User: The target is a DUF721 domain-containing protein: MRDEGTEKILEKLLARLHCDDSNPYASLHRQWMDIVGVDLIAHVKLADVKGHTLVVEVDHPAWSNLVLMRKKQIIGRVRSAFPALDIKLLQLRVTG
The starting antibody Fv, with heavy (HC) and light (LC) chains each numbered sequentially, is: VH: QVQLVQSGAEVKKPGASVKVSCKASGYTFTSHFIHWVRQAPGQGLEYMGWINRSSGGTNYAQKFQGRVTMTRDTSISTVYMEVRRLRSDDTAVYYCATKGALSGVWGQGTLVTVSS VL: DIVMTQSPSSLSASVGDRVTITCRASQNILISLHWYQHEPGKAPKLLIYAASSLQGGVTSRFSGSGSGTDFTLTISTLQPEDFATYYCLQTLNDSETFGGGTKVDIK

Here is the predicted structure of the unmutated complex.
Amino acid sequence: MRDEGTEKILEKLLARLHCDDSNPYASLHRQWMDIVGVDLIAHVKLADVKGHTLVVEVDHPAWSNLVLMRKKQIIGRVRSAFPALDIKLLQLRVTG
Amino acid sequence: QVQLVQSGAEVKKPGASVKVSCKASGYTFTSHFIHWVRQAPGQGLEYMGWINRSSGGTNYAQKFQGRVTMTRDTSISTVYMEVRRLRSDDTAVYYCATKGALSGVWGQGTLVTVSS
Amino acid sequence: DIVMTQSPSSLSASVGDRVTITCRASQNILISLHWYQHEPGKAPKLLIYAASSLQGGVTSRFSGSGSGTDFTLTISTLQPEDFATYYCLQTLNDSETFGGGTKVDIK
Repeated sequence: MRDEGTEKILEKLLARLHCDDSNPYASLHRQWMDIVGVDLIAHVKLADVKGHTLVVEVDHPAWSNLVLMRKKQIIGRVRSAFPALDIKLLQLRVTG
Repeated sequence: QVQLVQSGAEVKKPGASVKVSCKASGYTFTSHFIHWVRQAPGQGLEYMGWINRSSGGTNYAQKFQGRVTMTRDTSISTVYMEVRRLRSDDTAVYYCATKGALSGVWGQGTLVTVSS
Repeated sequence: DIVMTQSPSSLSASVGDRVTITCRASQNILISLHWYQHEPGKAPKLLIYAASSLQGGVTSRFSGSGSGTDFTLTISTLQPEDFATYYCLQTLNDSETFGGGTKVDIK
């Protein structure tokens, strides 16, 4: 396990601020609307990338089913846009 | 203002290929997925697939697998859609569009006519 | 592919009429259904997204309803500028599919 706590925190902050297109986390946040679509964007957030797992949060359990039905599409779009991240899995969290 | 400007109308013979361009212009353009849709005369809209203009990754609708190739040139903010082995039923207006669910901007359309 | 069956294929109505257009999906698509207006010579225009959400800049005469497999677009008071063909689009997966379209003509 690599301890890069400070660097990982900074990368996540930059991604949330969307201030650097060359940063893959910032670019993933910027492309998130295109990845999840207009029907999900208001309710489905990119929470984290942990190893090869995309961590996704929904604001209500009702949206979980739609995310799961769209899982292959979401992973496929992330893999197409960010092949170096090698995303293989999607983890779903419910806020709240 | 973000705009998508497509190449001009084309007339082709059956068996030929056509390559339609779609250039993004205007403000800083953050949308990376460019979708393609066509409409044959007297027919409905038909979804063709997408290209991610940054990575070059593509996804084609099943009907177009094997005949359609999408590419990009990041230096001029342009994507291309090529249809090979043209048939008369490929006569259509071809559109590029941004964002998921085609909720962003659309190009003006490119008429491709395939006739003997 | 998910088949979208749109009806009617065409209709004639008078200015002021209430118009309803339906789409049926061949499988459950939840709310991944969007409505477009298409005028000849112009690019399609998004009216309604996610079954019922009105796109910004679109008049509130348009409304959408439904979920699962059955969806409806309603024009509450038809205006002369509403002459067009209307399409539904499903976006549950990357093999997105349009309905066959509904042409609205003024009587």
All structures and binding outcomes here are computed, not measured.

What do HC Lys99 to Ile and HC Leu102 to Ser do?

Reply: Lys99 grazes target Asp34, and Leu102 has no steady contact. Predicted affinity increases, making this mutant the parent. Ile99 has no lasting partner and Ser102 only brushes target Met33 and Val38, but HC Gly100 gains a backbone hydrogen bond to target Val38. The pair probably helps by reseating CDR-H3.

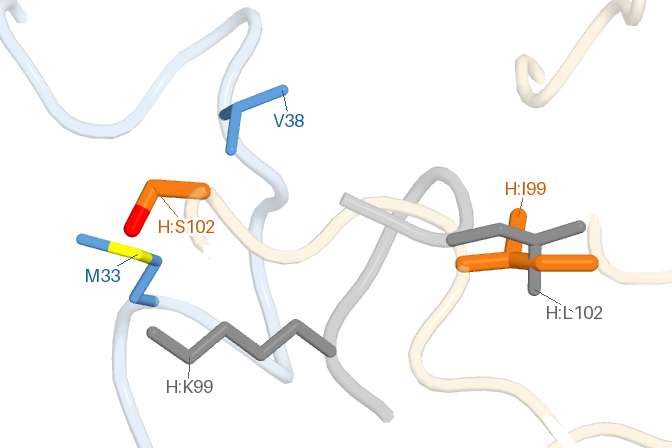
HC Lys99 to Ile and Leu102 to Ser, old side chains gray and new orange, with target Met33 and Val38 blue. Throughout, dashed lines are the polar contacts of just the one model drawn; the text goes by what most predictions agree on, which may be fewer bonds.

User: What about HC Ser54 to Ile?

Reply: This CDR-H2 serine lightly touches target Gln31. Computed binding goes down sharply. Isoleucine finds no steady partner, while HC Asn52 loses target Ala81 and LC Thr91 its bond to target Gln73. The loop as it stands may accommodate the bulk poorly.

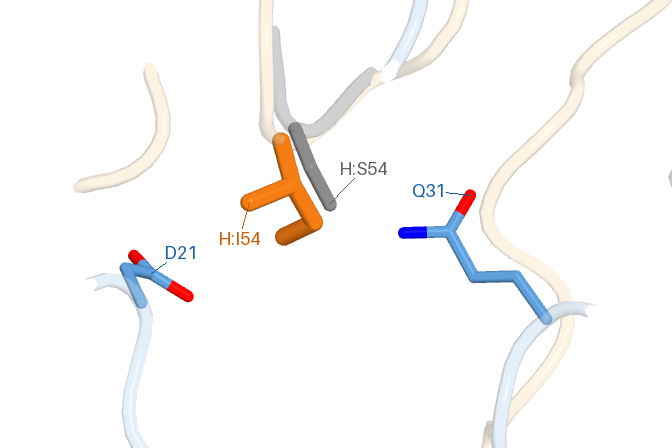
HC Ser54 to Ile, with target Asp21 and Gln31.

User: And that replacement with HC Ser31 to Asn and HC Ser55 to Gly?

Reply: Ser31 skims target Asp34; Ser55 hydrogen-bonds to the target's Ser80 backbone and rests against its Ala81. The mutant ranks far lower. Asn31 still skims Asp34, Ile54 stays unengaged, and Gly55 keeps only faint contacts. LC hydrogen bonds to target Arg70 and Gln73 are also lost, suggesting a wider disturbance.

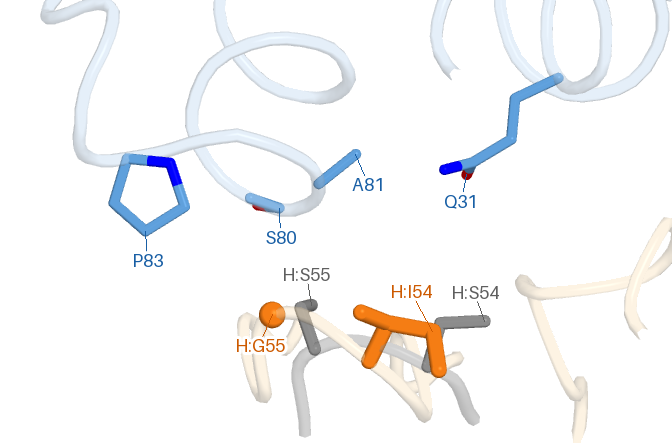
HC Ser54 to Ile and Ser55 to Gly, with target Gln31, Ser80 and Ala81.

User: How does HC Ser55 to Tyr fare?

Reply: Replacing the serine bonded to target Ser80 this way is predicted to weaken binding greatly. Tyrosine lies against target Ala81, Phe82 and Pro83 but drops the hydrogen bond. Despite the added contact, the ring may be too large for this turn.

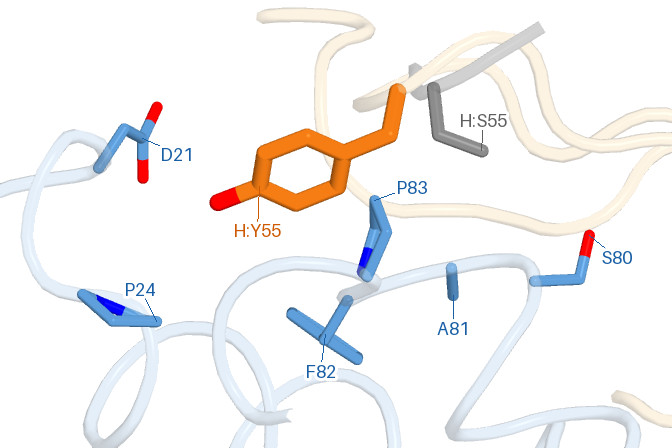
HC Ser55 to Tyr, with target Ser80, Ala81, Phe82 and Pro83.

User: What of HC Arg53 to Pro, HC Ser54 to Ile and LC Glu96 to Leu?

Reply: Arg53 has no steady contact, Ser54 grazes target Gln31, and Glu96 forms a salt bridge with target Arg77. Predicted affinity decreases steeply. The complex cannot be modelled reliably, so contacts offer no explanation.

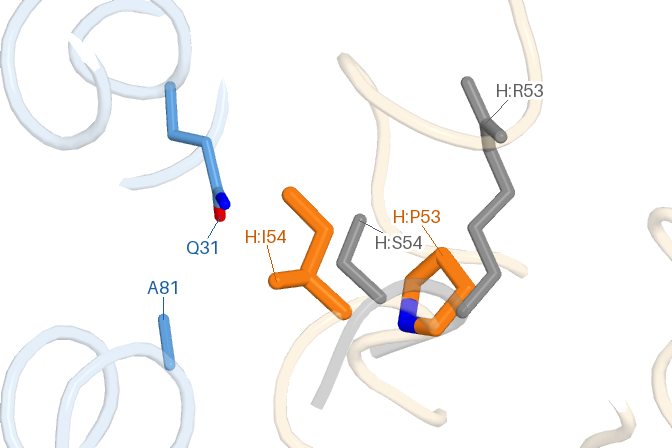
HC Arg53 to Pro and Ser54 to Ile on the parent's pose, with target Gln31 and Ala81.

User: And HC Phe33 to Tyr?

Reply: This CDR-H1 ring sits against target Asp34, Ile35 and Arg77. The mutant is expected to be a much weaker binder. Its placement is uncertain, but since only a hydroxyl is added, the site may lack room for a polar tip.

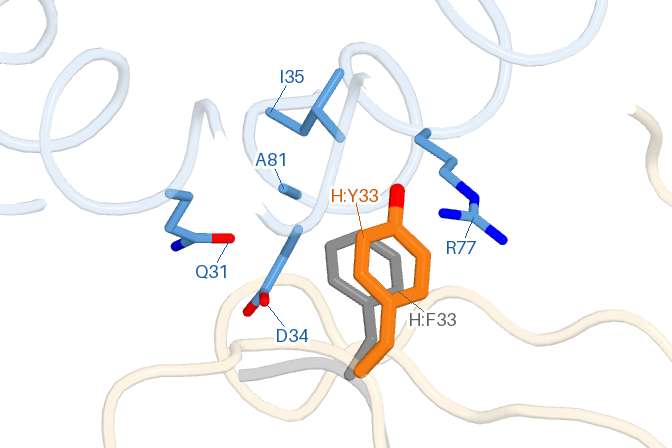
HC Phe33 to Tyr on the parent's pose, with target Asp34, Ile35 and Arg77.

User: What happens with HC Ser31 to Tyr, HC Arg53 to Pro and HC Ser55 to Gly?

Reply: Ser31 brushes target Asp34, Arg53 holds nothing steadily, and Ser55 engages target Ser80 and Ala81. Computed binding goes up, and this becomes the parent. Tyr31 leans on target Arg30, while Pro53 and Gly55 make no stable contact. HC Thr30 and Phe33 pick up target Gln31, and HC His32 trades its backbone bond to target Asp34 for a side-chain one. Proline and glycine may reshape CDR-H2, though no single replacement can take the credit.

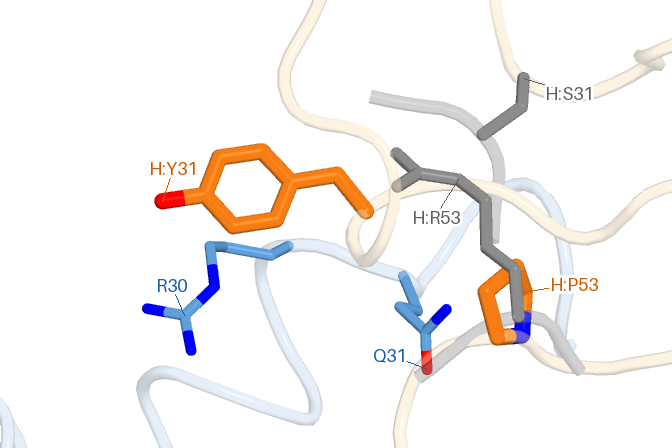
HC Ser31 to Tyr and Arg53 to Pro, with target Arg30 and Gln31.

User: How about HC Phe33 to Gly, HC Ser54 to Thr and LC His34 to Ala?

Reply: Phe33 now contacts target Gln31, Asp34 and Arg77. Ser54 grazes target Gln31 and Ala81, and His34 skims target Val38 and Asp39. This mutant ranks far lower and has no dependable pose. Removing the phenyl ring plausibly leaves a cavity, but the other replacements may contribute.

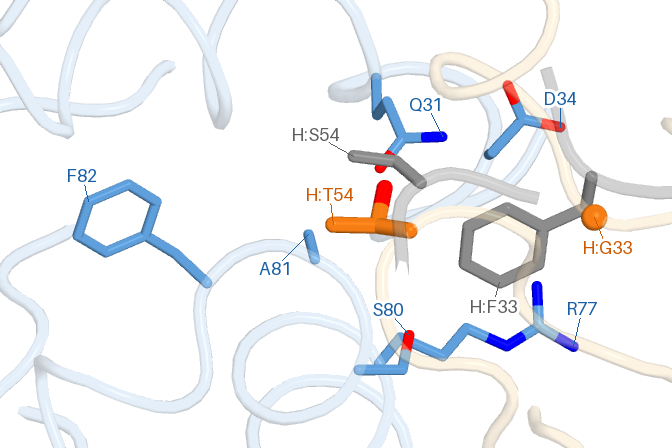
HC Phe33 to Gly and Ser54 to Thr on the parent's pose, with target Gln31, Asp34 and Arg77.

User: And HC Tyr31 to Ser with LC Glu96 to Met?

Reply: Tyr31 rests on target Arg30, and Glu96 pairs with target Arg77. Predicted affinity is about unchanged, so the parent stays. Ser31 still meets Arg30, while Met96 hardly reaches Arg77. The pose shifts, and new CDR-H2 hydrogen bonds to target Ser80 and Ala81 may offset the lost salt bridge.

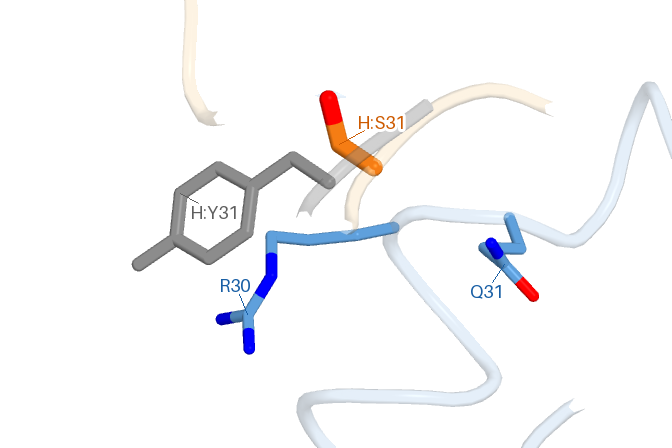
HC Tyr31 to Ser, with target Arg30 and Gln31.

User: What does HC Tyr31 to Pro do?

Reply: It removes the ring lying on target Arg30. Computed binding holds roughly level, and the parent is kept. Proline contacts target Gln31 and makes a backbone bond to it as HC Thr30 loses its own. Tyrosine therefore seems dispensable here.

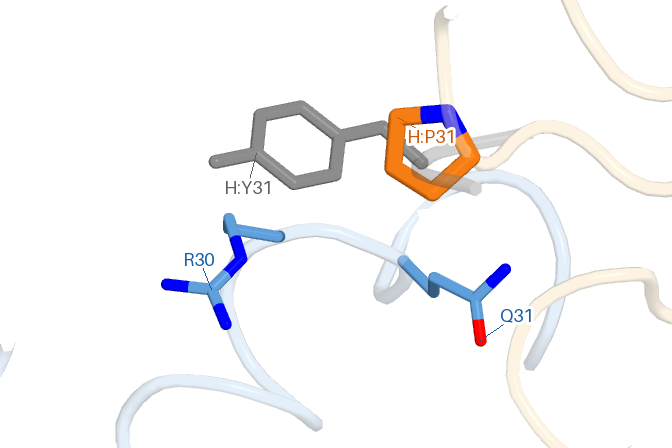
HC Tyr31 to Pro, with target Arg30 and Gln31.

User: What about HC Ser54 to Ile on this parent?

Reply: The serine only brushes target Gln31 and Ala81. The replacement is predicted to strengthen binding and is carried forward. Isoleucine now nestles against target Gln31, Ala81 and Phe82, HC Gly57 gains a backbone bond to target Ser80, and LC Asn93 meets target Arg70. Pro53 and Gly55 together may aim it at this largely nonpolar patch; the earlier Ile54 mutants each lack at least one of them.

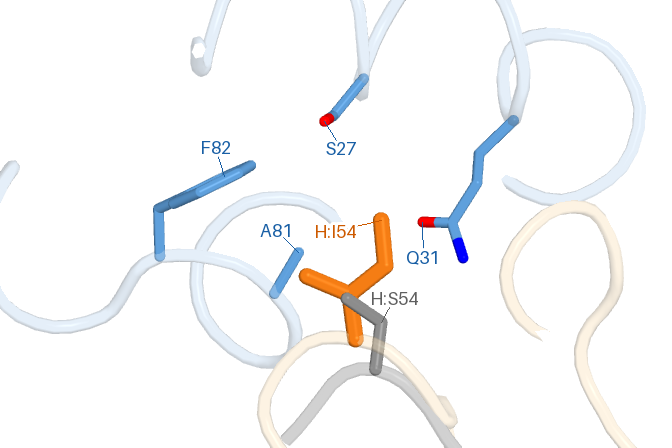
HC Ser54 to Ile, with target Gln31, Ala81 and Phe82.

User: And HC Thr30 to Leu?

Reply: Thr30 hydrogen-bonds to target Gln31 through its backbone. The mutant ranks lower. Leucine keeps that bond, but HC Asn52 and Gly57 lose theirs to target Ser80, so the larger side chain may nudge neighbouring CDR-H2.

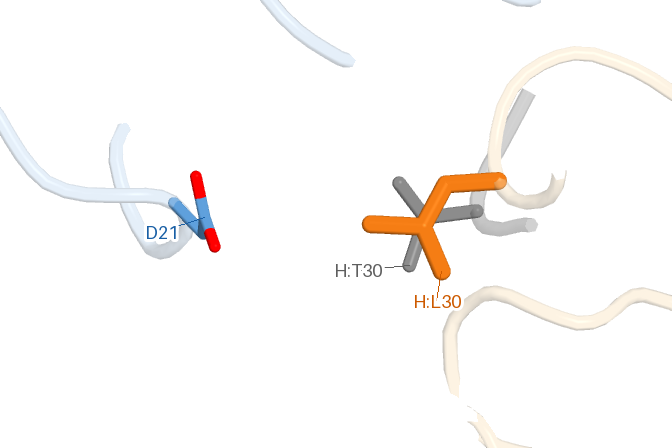
HC Thr30 to Leu, with target Asp21.

User: How do HC Gly56 to Leu, HC Gly100 to Leu and LC Glu96 to Tyr fare?

Reply: Gly56 skims target Ser80, Gly100 grazes target Met33, Asp34 and Val38, and Glu96 bridges to target Arg77. Predicted affinity decreases. Leu56 bonds to Ser80 backbone to backbone, Leu100 only brushes Val38, and Tyr96 swaps the salt bridge for a hydrogen bond. HC Trp50 loses its contact with Ser80 and HC Asn52 its bond there, perhaps through crowding.

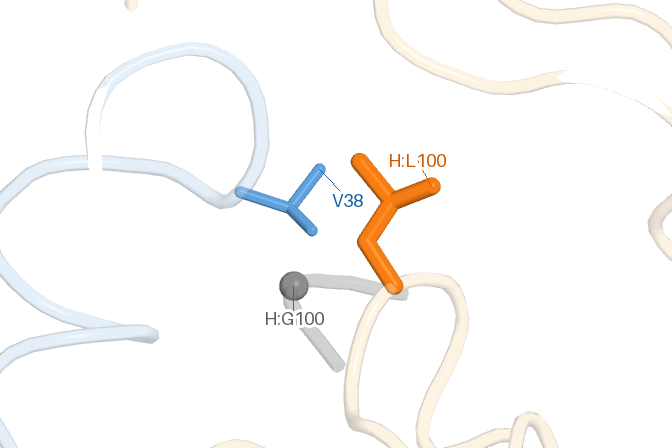
HC Gly100 to Leu, with target Val38.

User: What of HC Tyr31 to Ser, HC His32 to Tyr and LC Glu96 to Gln?

Reply: These residues engage target Arg30, Asp34 and Arg77 respectively. The mutant is expected to be a weaker binder. Ser31 and Tyr32 make only glancing contacts, and Gln96 none that last. Since an earlier mutant tolerates Ser31 and the loss of Glu96, the missing His32 hydrogen bond is a reasonable suspect, though it is not isolated.

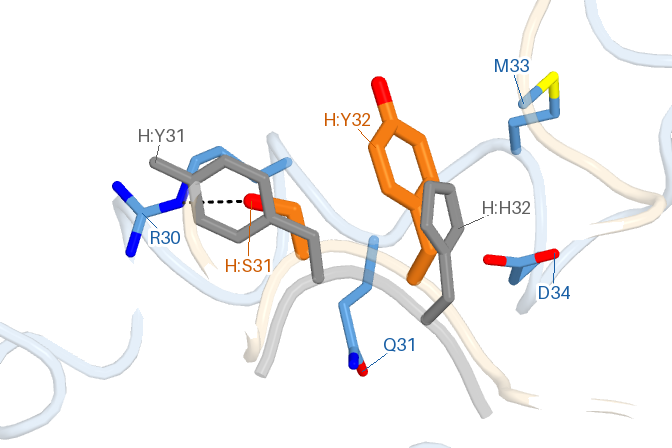
HC Tyr31 to Ser and His32 to Tyr, with target Arg30, Gln31 and Asp34.

User: And HC Asn52 to Leu with LC Asn93 to Lys?

Reply: Asn52 hydrogen-bonds to target Gln31 and Ser80, and Asn93 to the backbone of target Met69 and Gln73. Computed binding goes down a long way. Leu52 touches target Gln31 and Ala81 without bonding, Lys93 scarcely reaches Gln73, and HC Ile54 slips off Gln31 and Ala81. Losing the amides' hydrogen bonds is the likely cost, though their shares cannot be separated.

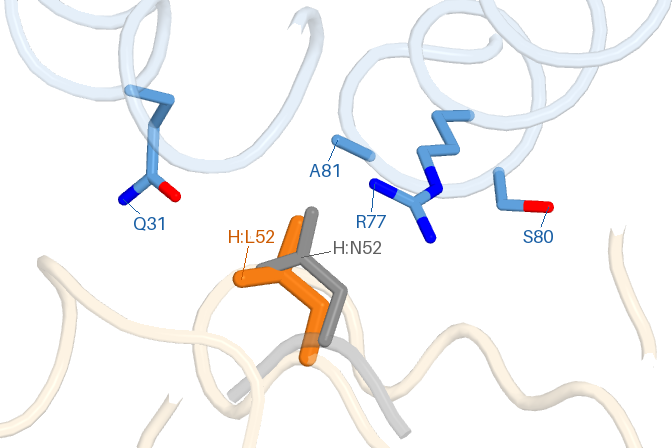
HC Asn52 to Leu, with target Gln31, Ser80 and Ala81.

User: Which design ranks highest overall?

Reply: The one carrying HC Tyr31, Pro53, Ile54, Gly55, Ile99 and Ser102, with the LC unchanged. It is predicted to bind far more strongly than the start, with a confidently modelled interface: VH: QVQLVQSGAEVKKPGASVKVSCKASGYTFTYHFIHWVRQAPGQGLEYMGWINPIGGGTNYAQKFQGRVTMTRDTSISTVYMEVRRLRSDDTAVYYCATIGASSGVWGQGTLVTVSS VL: DIVMTQSPSSLSASVGDRVTITCRASQNILISLHWYQHEPGKAPKLLIYAASSLQGGVTSRFSGSGSGTDFTLTISTLQPEDFATYYCLQTLNDSETFGGGTKVDIK

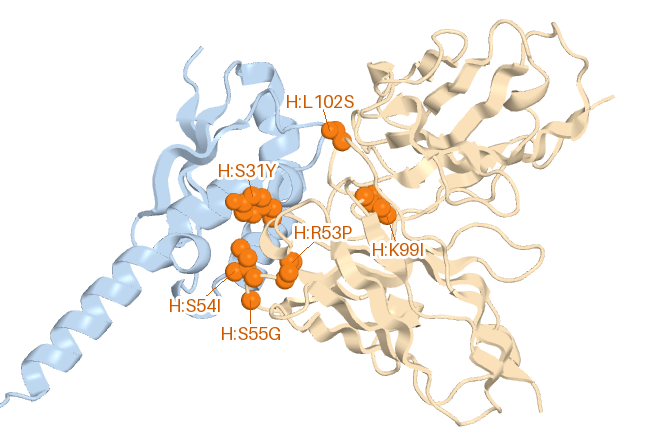
The final complex, target pale blue and binder pale orange, with side chains that differ from the start as orange spheres.

User: What does this target want from a binder?

Reply: The predictions favor a plain phenyl ring at HC 33 against target Gln31, Asp34 and Arg77, flanked by hydrogen bonders: HC His32 for target Asp34, and HC Asn52 for target Gln31 and Ser80. Nonpolar HC Ile54 suits target Ala81 and Phe82, but helps only in the background containing HC Pro53 and Gly55. HC Ile99 and Ser102 are favored together, probably indirectly, while HC 31 is tolerant.

On the LC, the modelled interface uses nonpolar Leu30, Ile31 and Leu92 around target Trp63, Leu66 and Met69, polar Ser32 and Asn93 around target Asp39, Arg70 and Gln73, and acidic Asp94 and Glu96 at target Arg77, although Glu96 can be spared in one setting.

The predictions disfavor tyrosine at HC 33 or 55, leucine at HC 30, and combinations that replace loop glycines or hydrogen-bonding asparagines with bulkier residues.